# Mutational analysis of a minibinder against holo-[acyl-carrier-protein] synthase

The target is holo-[acyl-carrier-protein] synthase, which attaches phosphopantetheine to acyl carrier protein. The site is a largely hydrophobic surface of β-strands, with several serines and an adjoining helix and loop.

Target sequence: MKILGIGVDIESVERFHGLTIKSDSQFLNKIYTKNELKYCFSHKKHAQHLAVRFAGKEAVIKAMNGVSGKIFSVKDINIINTDNGSPVVKISKIYGNARVLISLSHCHDKAIAFVVVVRD

Starting binder, with 69 residues and three helices: DDDDDDDKPLSKEELDEALEFLRSLPAGVDDEELVKEALRLMLRIWKSLNFKYSPQEKAIVSVMRKVLQ

The two are predicted to dock like this:
Amino acid sequence: MKILGIGVDIESVERFHGLTIKSDSQFLNKIYTKNELKYCFSHKKHAQHLAVRFAGKEAVIKAMNGVSGKIFSVKDINIINTDNGSPVVKISKIYGNARVLISLSHCHDKAIAFVVVVRD
Amino acid sequence: DDDDDDDKPLSKEELDEALEFLRSLPAGVDDEELVKEALRLMLRIWKSLNFKYSPQEKAIVSVMRKVLQ
């Protein structure tokens, strides 16, 4: 098993307070998928969910820069939660048998993402 | 095999420094020793932050430990 890339990102949750679908739709649709917005805004504390997914997308981009010659945008990355709550990364264009592994958490007012890209 | 010498939780200040170091790593890091040090640091951070590993997080930890062997 070989590590192809790593990525870390940190975002302030405060940065995402006050965002709404109505007033911020252009910004939100530029960054998040429809599934991500549905999930985040289904929660009362949607800012932390928005922040951690933004951090996750940025971390994925960093980790993938060494794996592919293609530049990924944050919109190409879809972070889905499974039924048990674990985050899973879906990327529309992934090469070979690489797997993207992600951890999302927060500490105080910071959203933190770790990403590792591996190939078996 | 969780009983190595770097097992203690990071202080808040150590955690902030470690996260900033990892965030600053250039894309496509190709230095094997730098990657290994980053992975060791990620494991310490993870231990300090995430006491409840999900199945996916356990898989990541297992991969990282195999790389560091």

Every structure and outcome here reflects a prediction model's view of the interface rather than a laboratory measurement.

## Step 1. F51R and Q56S

Binder loop residue Phe51 has no steady target contact, while Gln56 in helix 3 hydrogen-bonds to the backbone of target Pro87. The mutations give a large predicted gain and are carried forward. Ser56 bonds to the backbone of target Ile102, and Arg51 grazes target Ser103, Leu104 and Ser105. A short hydrogen-bonding side chain may seat helix 3 against the strand, though either mutation could be responsible.

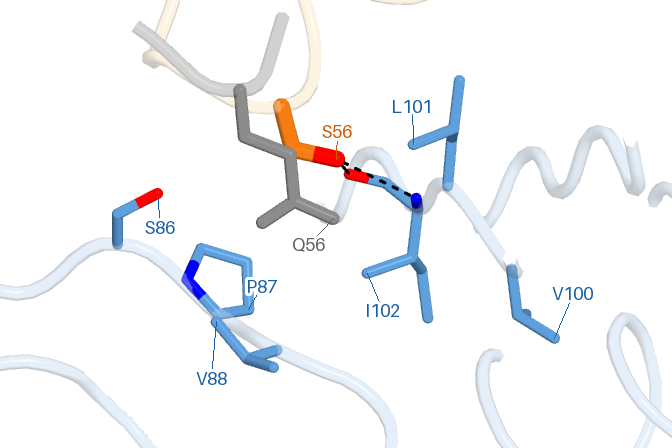
Q56S near target Pro87 and Ile102, with the old side chain gray, the new one orange and target residues blue. These views use one predicted model apiece and draw its polar contacts as dashes; a bond that most other predictions lack is treated as absent in the text.

## Step 2. A27V and S54K

In the binder's loops, Ala27 rests against target Asn65 and Ser54 brushes target Ser86. The variant greatly underperforms the running best in silico and is dropped. No reliable binding arrangement emerges, so contacts cannot explain the loss, although branched valine may crowd a spot that fits alanine.

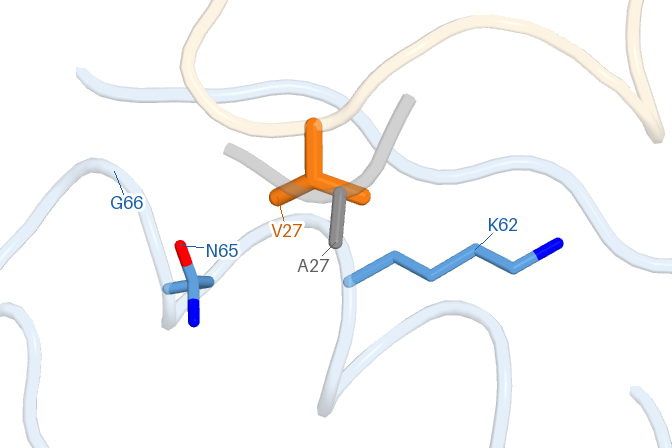
A27V overlaid on the earlier pose, near target Lys62 and Asn65.

## Step 3. R51L and K66L

Binder Arg51 lightly contacts target Ser103 to Ser105, and Lys66 in helix 3 lies against target Met1. A large predicted loss follows, leaving the running best unchanged. The binder cannot be placed with confidence. Leucine may suit the serine-rich strand poorly, or the loss of both positive charges may matter.

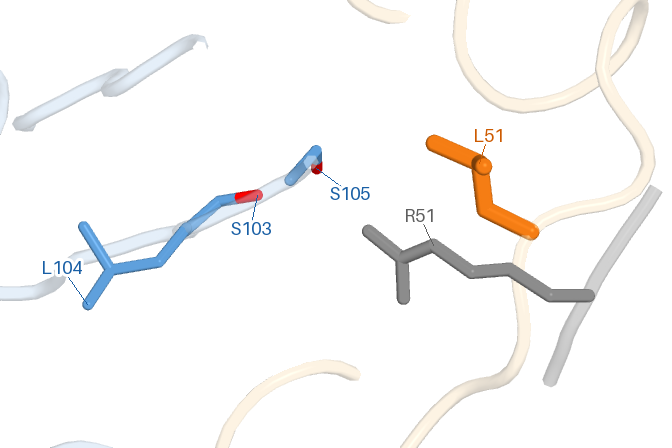
R51L overlaid on the earlier pose, beside target Ser103, Leu104 and Ser105.

## Step 4. A27Y and V35M

Binder Ala27 meets target Asn65, while Val35 in helix 2 meets target Ile6. The modelled interface deteriorates sharply, and neither mutation is kept. Tyr27 adds target Lys62 and Met35 adds target Ile3, with further contacts appearing along binder helix 1. These additions do not explain the result, but a size limit at position 27 would fit step 2 as well.

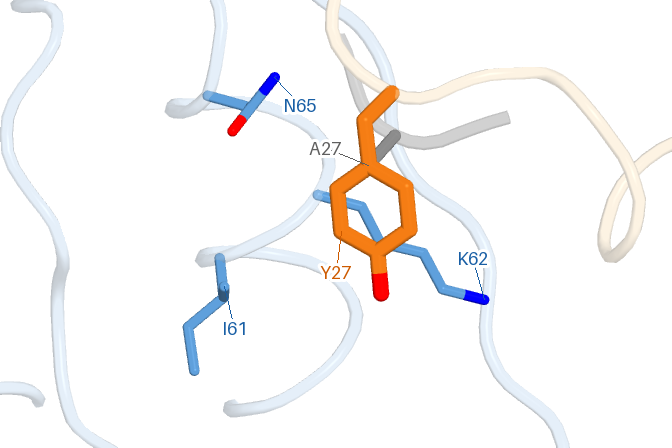
A27Y beside target Ile61, Lys62 and Asn65.

## Step 5. L43I and V63T

Binder Leu43 in helix 2 has no stable partner, whereas Val63 in helix 3 sits among target Met1, Ile3 and Val118. Predicted affinity is much lower, so the running best stands. Ile43 remains out of contact, and Thr63 retains only target Met1. Threonine is shaped like valine, which suggests that its hydroxyl is unwelcome in this hydrophobic patch.

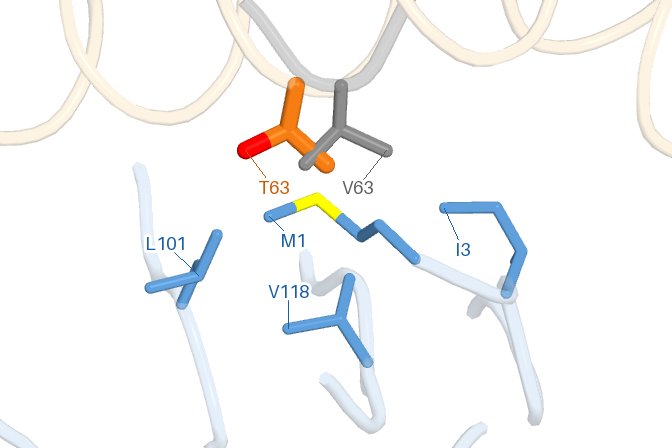
V63T among target Met1, Ile3 and Val118.

## Step 6. S54N and I60M

Binder Ser54 skims target Ser86, and Ile60 in helix 3 contacts target Leu101 and Ile102. This pair outperforms the running best in silico and replaces it. Met60 keeps those partners and extends to target Phe114, Val115 and Val116, while Asn54 grazes target Ser86 and Pro87. Binder Arg23 regains a backbone hydrogen bond with target Lys62. Flexible methionine plausibly fills space that isoleucine cannot reach, although its effect is not isolated.

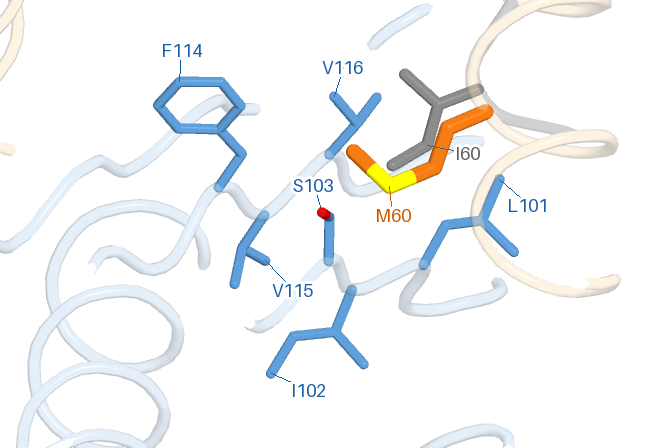
I60M near target Leu101, Ile102, Phe114 and Val116.

## Step 7. L34K and A59E

Binder Leu34 in helix 2 makes no lasting contact, and Ala59 in helix 3 just reaches target Leu101. The mutations are predicted to destabilize the complex strongly and are discarded. Glu59 forms a salt bridge with target Arg99 and leans on Leu101, but binder Val35 loses target Ile6. The ion pair may not repay the cost of placing a larger, charged group against leucine.

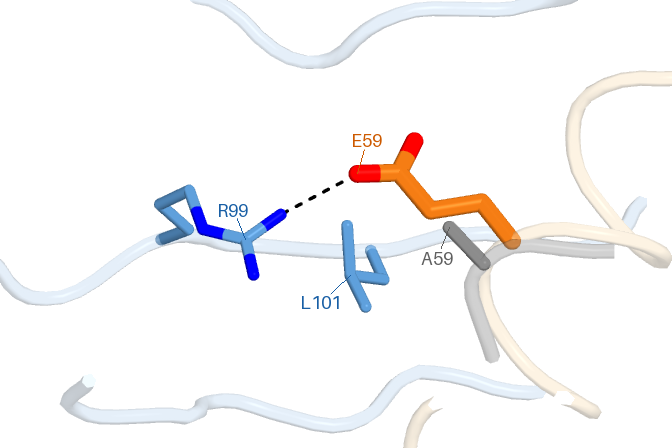
A59E beside target Arg99 and Leu101.

## Step 8. L25F and L49F

Binder loop residue Leu25 brushes target Ile6, and Leu49 in helix 2 rests on target Cys107. Predicted affinity is essentially unchanged, and the running best stays. Phe25 settles against target Ile6, but Phe49 only skims the surface around target Cys107. Binder Met42 gains a contact while Leu22, Val29 and Val35 lose theirs with target Phe114 or Ile6, so the effects may cancel.

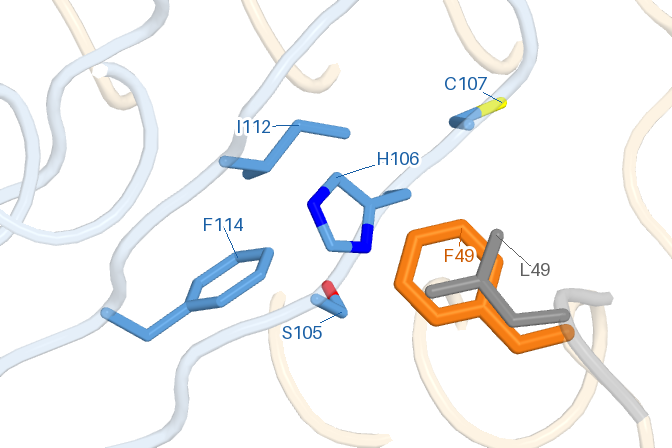
L49F near target Ser105, Cys107, Ile112 and Phe114.

## Step 9. V29A and E57S

Binder loop residue Val29 touches target Ile6, and Glu57 in helix 3 hydrogen-bonds to target Ser103. The result is a large predicted loss, and the variant is set aside. Neither new residue holds a steady contact, and binder Leu22, Arg23 and Val35 also lose interactions. Both replacements are probably too short to reach their partners.

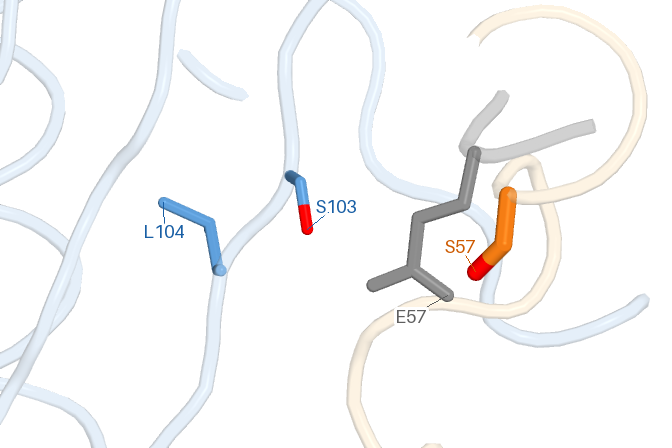
E57S near target Ser103 and Leu104.

## Step 10. M42A and M60I

Binder Met42 in helix 2 lies on target Phe114, which Met60 also touches as it reaches across the strands. The variant underperforms by a wide margin in silico and is not kept. Its placement is uncertain. Because earlier designs dock with Ile60, lost hydrophobic bulk at position 42 probably contributes.

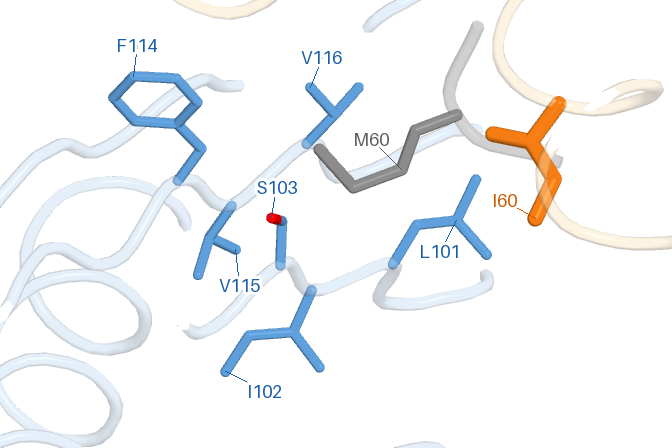
M60I overlaid on the earlier pose, near target Ile102, Phe114 and Val116.

## Step 11. L22A and P55V

Binder Leu22 in helix 1 contacts target Val8 and Phe114, and Pro55 at the start of helix 3 meets target Asn84. Predicted affinity falls steeply, so both mutations are dropped. No dependable complex is modelled. Alanine may leave a hydrophobic gap, and valine may start the helix less well than proline.

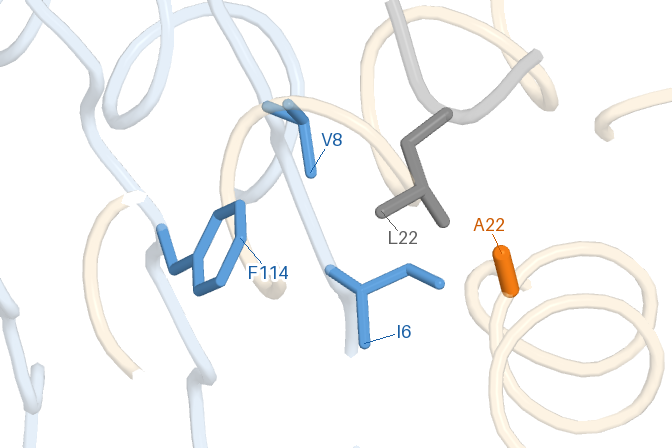
L22A overlaid on the earlier pose, near target Ile6, Val8 and Phe114.

## Step 12. L22F and P55R

Binder Leu22 again starts against target Val8 and Phe114, with Pro55 against target Asn84. The predicted loss is large, and the running best holds. The binder finds no convincing position. Together with step 11, this suggests that position 22 prefers leucine's size and shape, though position 55 changes both times.

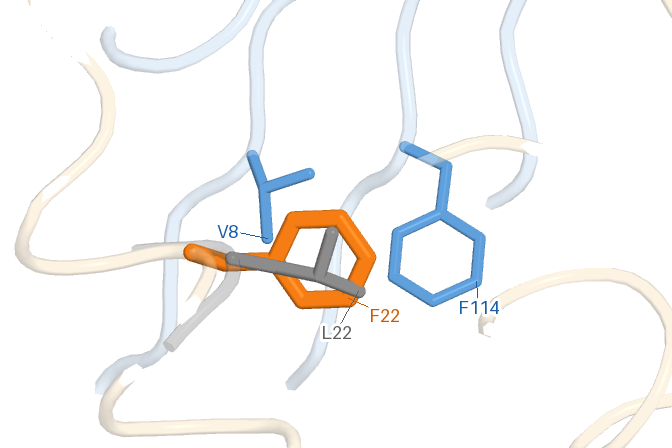
L22F overlaid on the earlier pose, beside target Val8 and Phe114.

## Step 13. W46L and P55K

Binder Trp46 in helix 2 hydrogen-bonds to target Ser103 and lies against Phe114, while binder Pro55 touches target Asn84. The modelled interface improves, and the variant becomes the running best. Leu46 keeps only target Phe114, and Lys55 grazes target Ser86. Binder Met64 gains target Val116 as binder Val35 loses target Ile6. The tryptophan hydrogen bond appears dispensable, and a smaller side chain may let helix 3 settle closer, although Lys55 could also contribute.

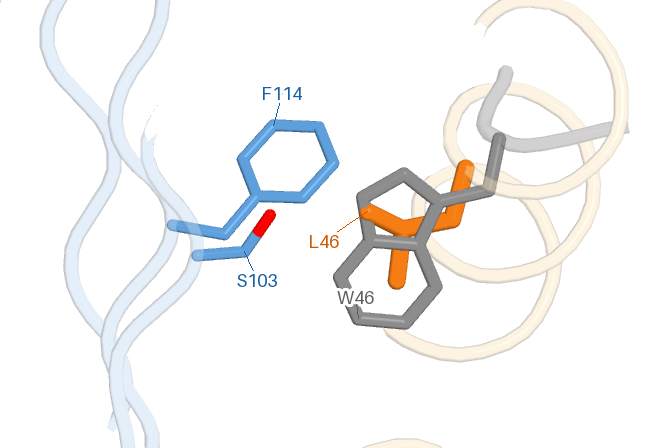
W46L beside target Ser103 and Phe114.

## Step 14. N54S and V63I

Binder Asn54 now rests on target Ser86, and Val63 contacts target Met1, Ile3 and Val118. Predicted affinity is far lower, and the pair is rejected. Ser54 loses contact, and Ile63 trades target Ile3 and Val118 for Leu101. Binder Ser56, Met64 and Lys66 also lose interactions, suggesting that helix 3 shifts.

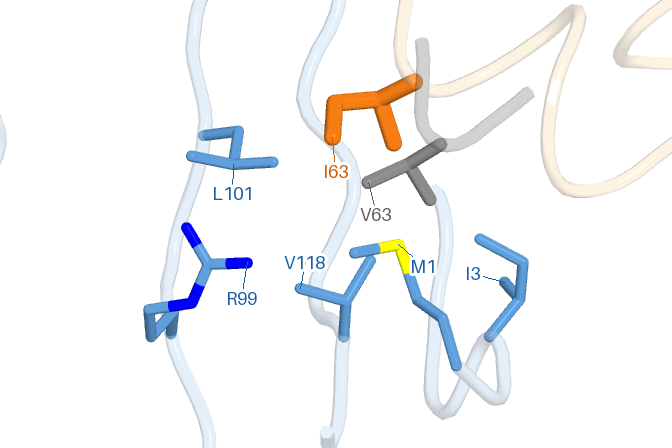
V63I among target Met1, Ile3, Leu101 and Val118.

## Step 15. E57K and M64I

In binder helix 3, Glu57 hydrogen-bonds to target Ser103 and Met64 touches target Val116. The modelled interface deteriorates greatly, leaving the running best in place. Lys57 only brushes target Ser103, Ile64 has no steady partner, and binder Ala59 and Val63 lose packing. As in step 9, removing a long hydrogen-bond acceptor may be costly.

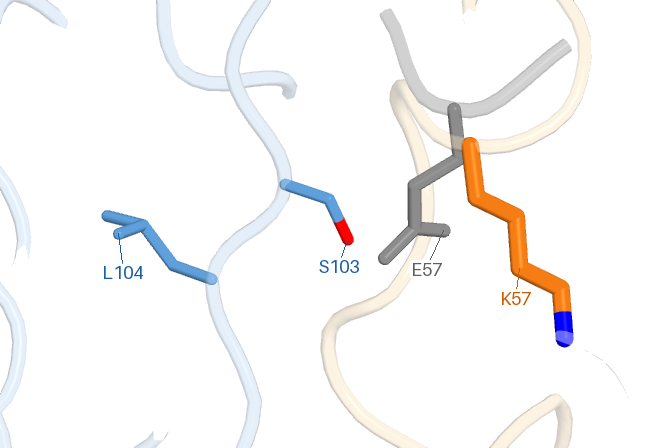
E57K near target Ser103 and Leu104.

## Step 16. A38M and A59F

Binder Ala38 in helix 2 lightly meets target Ile6, and Ala59 sits against target Leu101. The mutations bring a large predicted loss and are discarded. Met38 engages target Ile6 and Phe59 adds target Arg99, but binder Val29, Met60 and Val63 lose contacts. The added bulk may disturb neighboring packing, consistent with step 7.

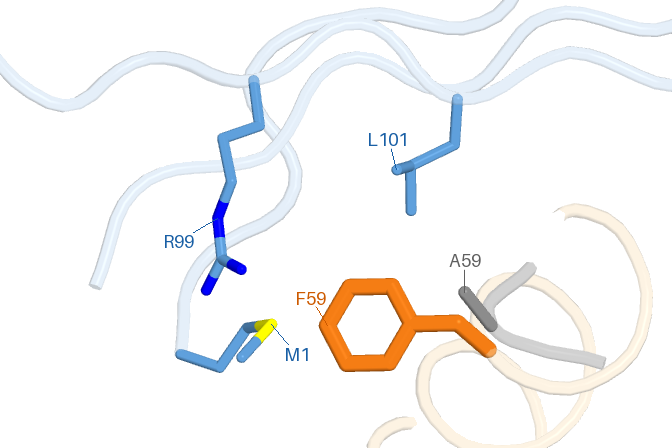
A59F near target Met1, Arg99 and Leu101.

## Step 17. I45L and K52P

Binder Ile45 in helix 2 contacts target Phe114, while loop residue Lys52 has no steady partner. In silico, the variant falls far below the running best and is dropped. With no reliable placement, the cause is unclear. Leucine may fit the aromatic ring less well, or proline may distort the loop.

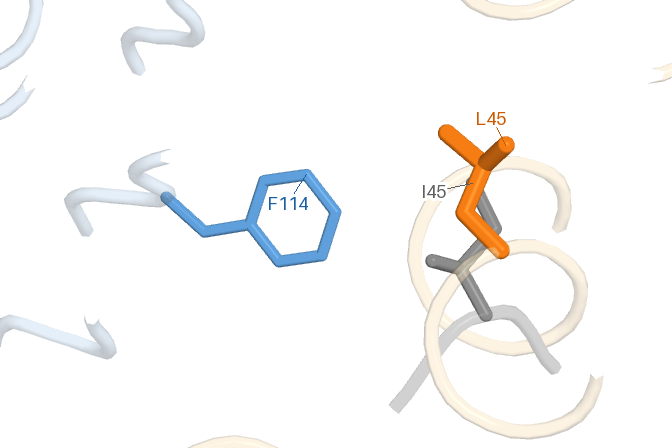
I45L beside target Phe114.

## Step 18. L46N and V63D

Binder Leu46 lies on target Phe114, and Val63 sits among target Met1, Ile3 and Val118. The pair is predicted to destabilize the complex severely and is not adopted. No trustworthy arrangement emerges. Burying an amide and a carboxylate against nonpolar surfaces would probably strip their water without compensation.

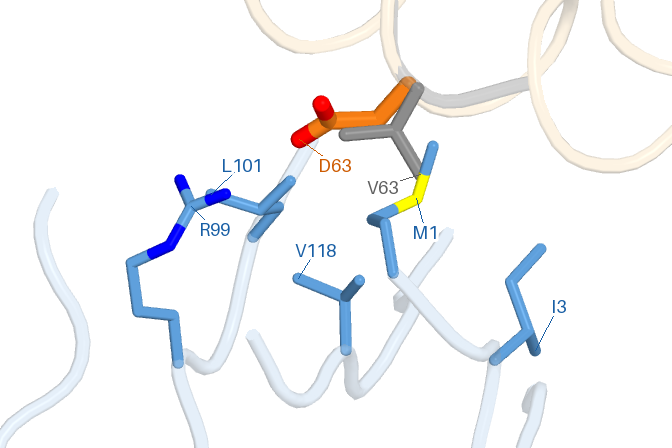
V63D overlaid on the earlier pose, among target Met1, Ile3 and Val118.

## The final design and what the target favors

The best design comes from step 13. It carries W46L, F51R, S54N, P55K, Q56S and I60M, and its predicted affinity is far higher than that of the start.

Final sequence: DDDDDDDKPLSKEELDEALEFLRSLPAGVDDEELVKEALRLMLRILKSLNRKYNKSEKAMVSVMRKVLQ

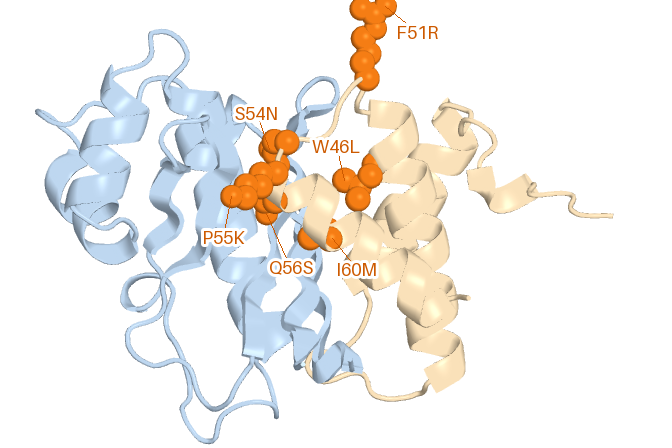
The final complex, with the target pale blue, the binder pale orange and side chains that differ from the start as orange spheres.

Because mutations come in pairs, preferences at single positions are inferences. The predictions favor medium-sized hydrophobic side chains around target Phe114, supplied by binder Leu22, Met42, Ile45 and Leu46. On binder helix 3, they favor flexible Met60 across the strands, Met64 against target Val116, and compact Val63 among target Met1, Ile3 and Val118.

The favored polar contacts depend on reach: short Ser56 bonds to the backbone of target Ile102, longer Glu57 bonds to target Ser103, and Asn54 rests on target Ser86.

The predictions disfavor enlarging binder Ala27 or Ala59, resizing Leu22, trimming Met42, replacing Glu57, and placing polar groups at position 63 or asparagine at 46. Extra contacts, even a salt bridge, can accompany a predicted loss, so preserving the fit across the strands appears to matter more than adding interactions.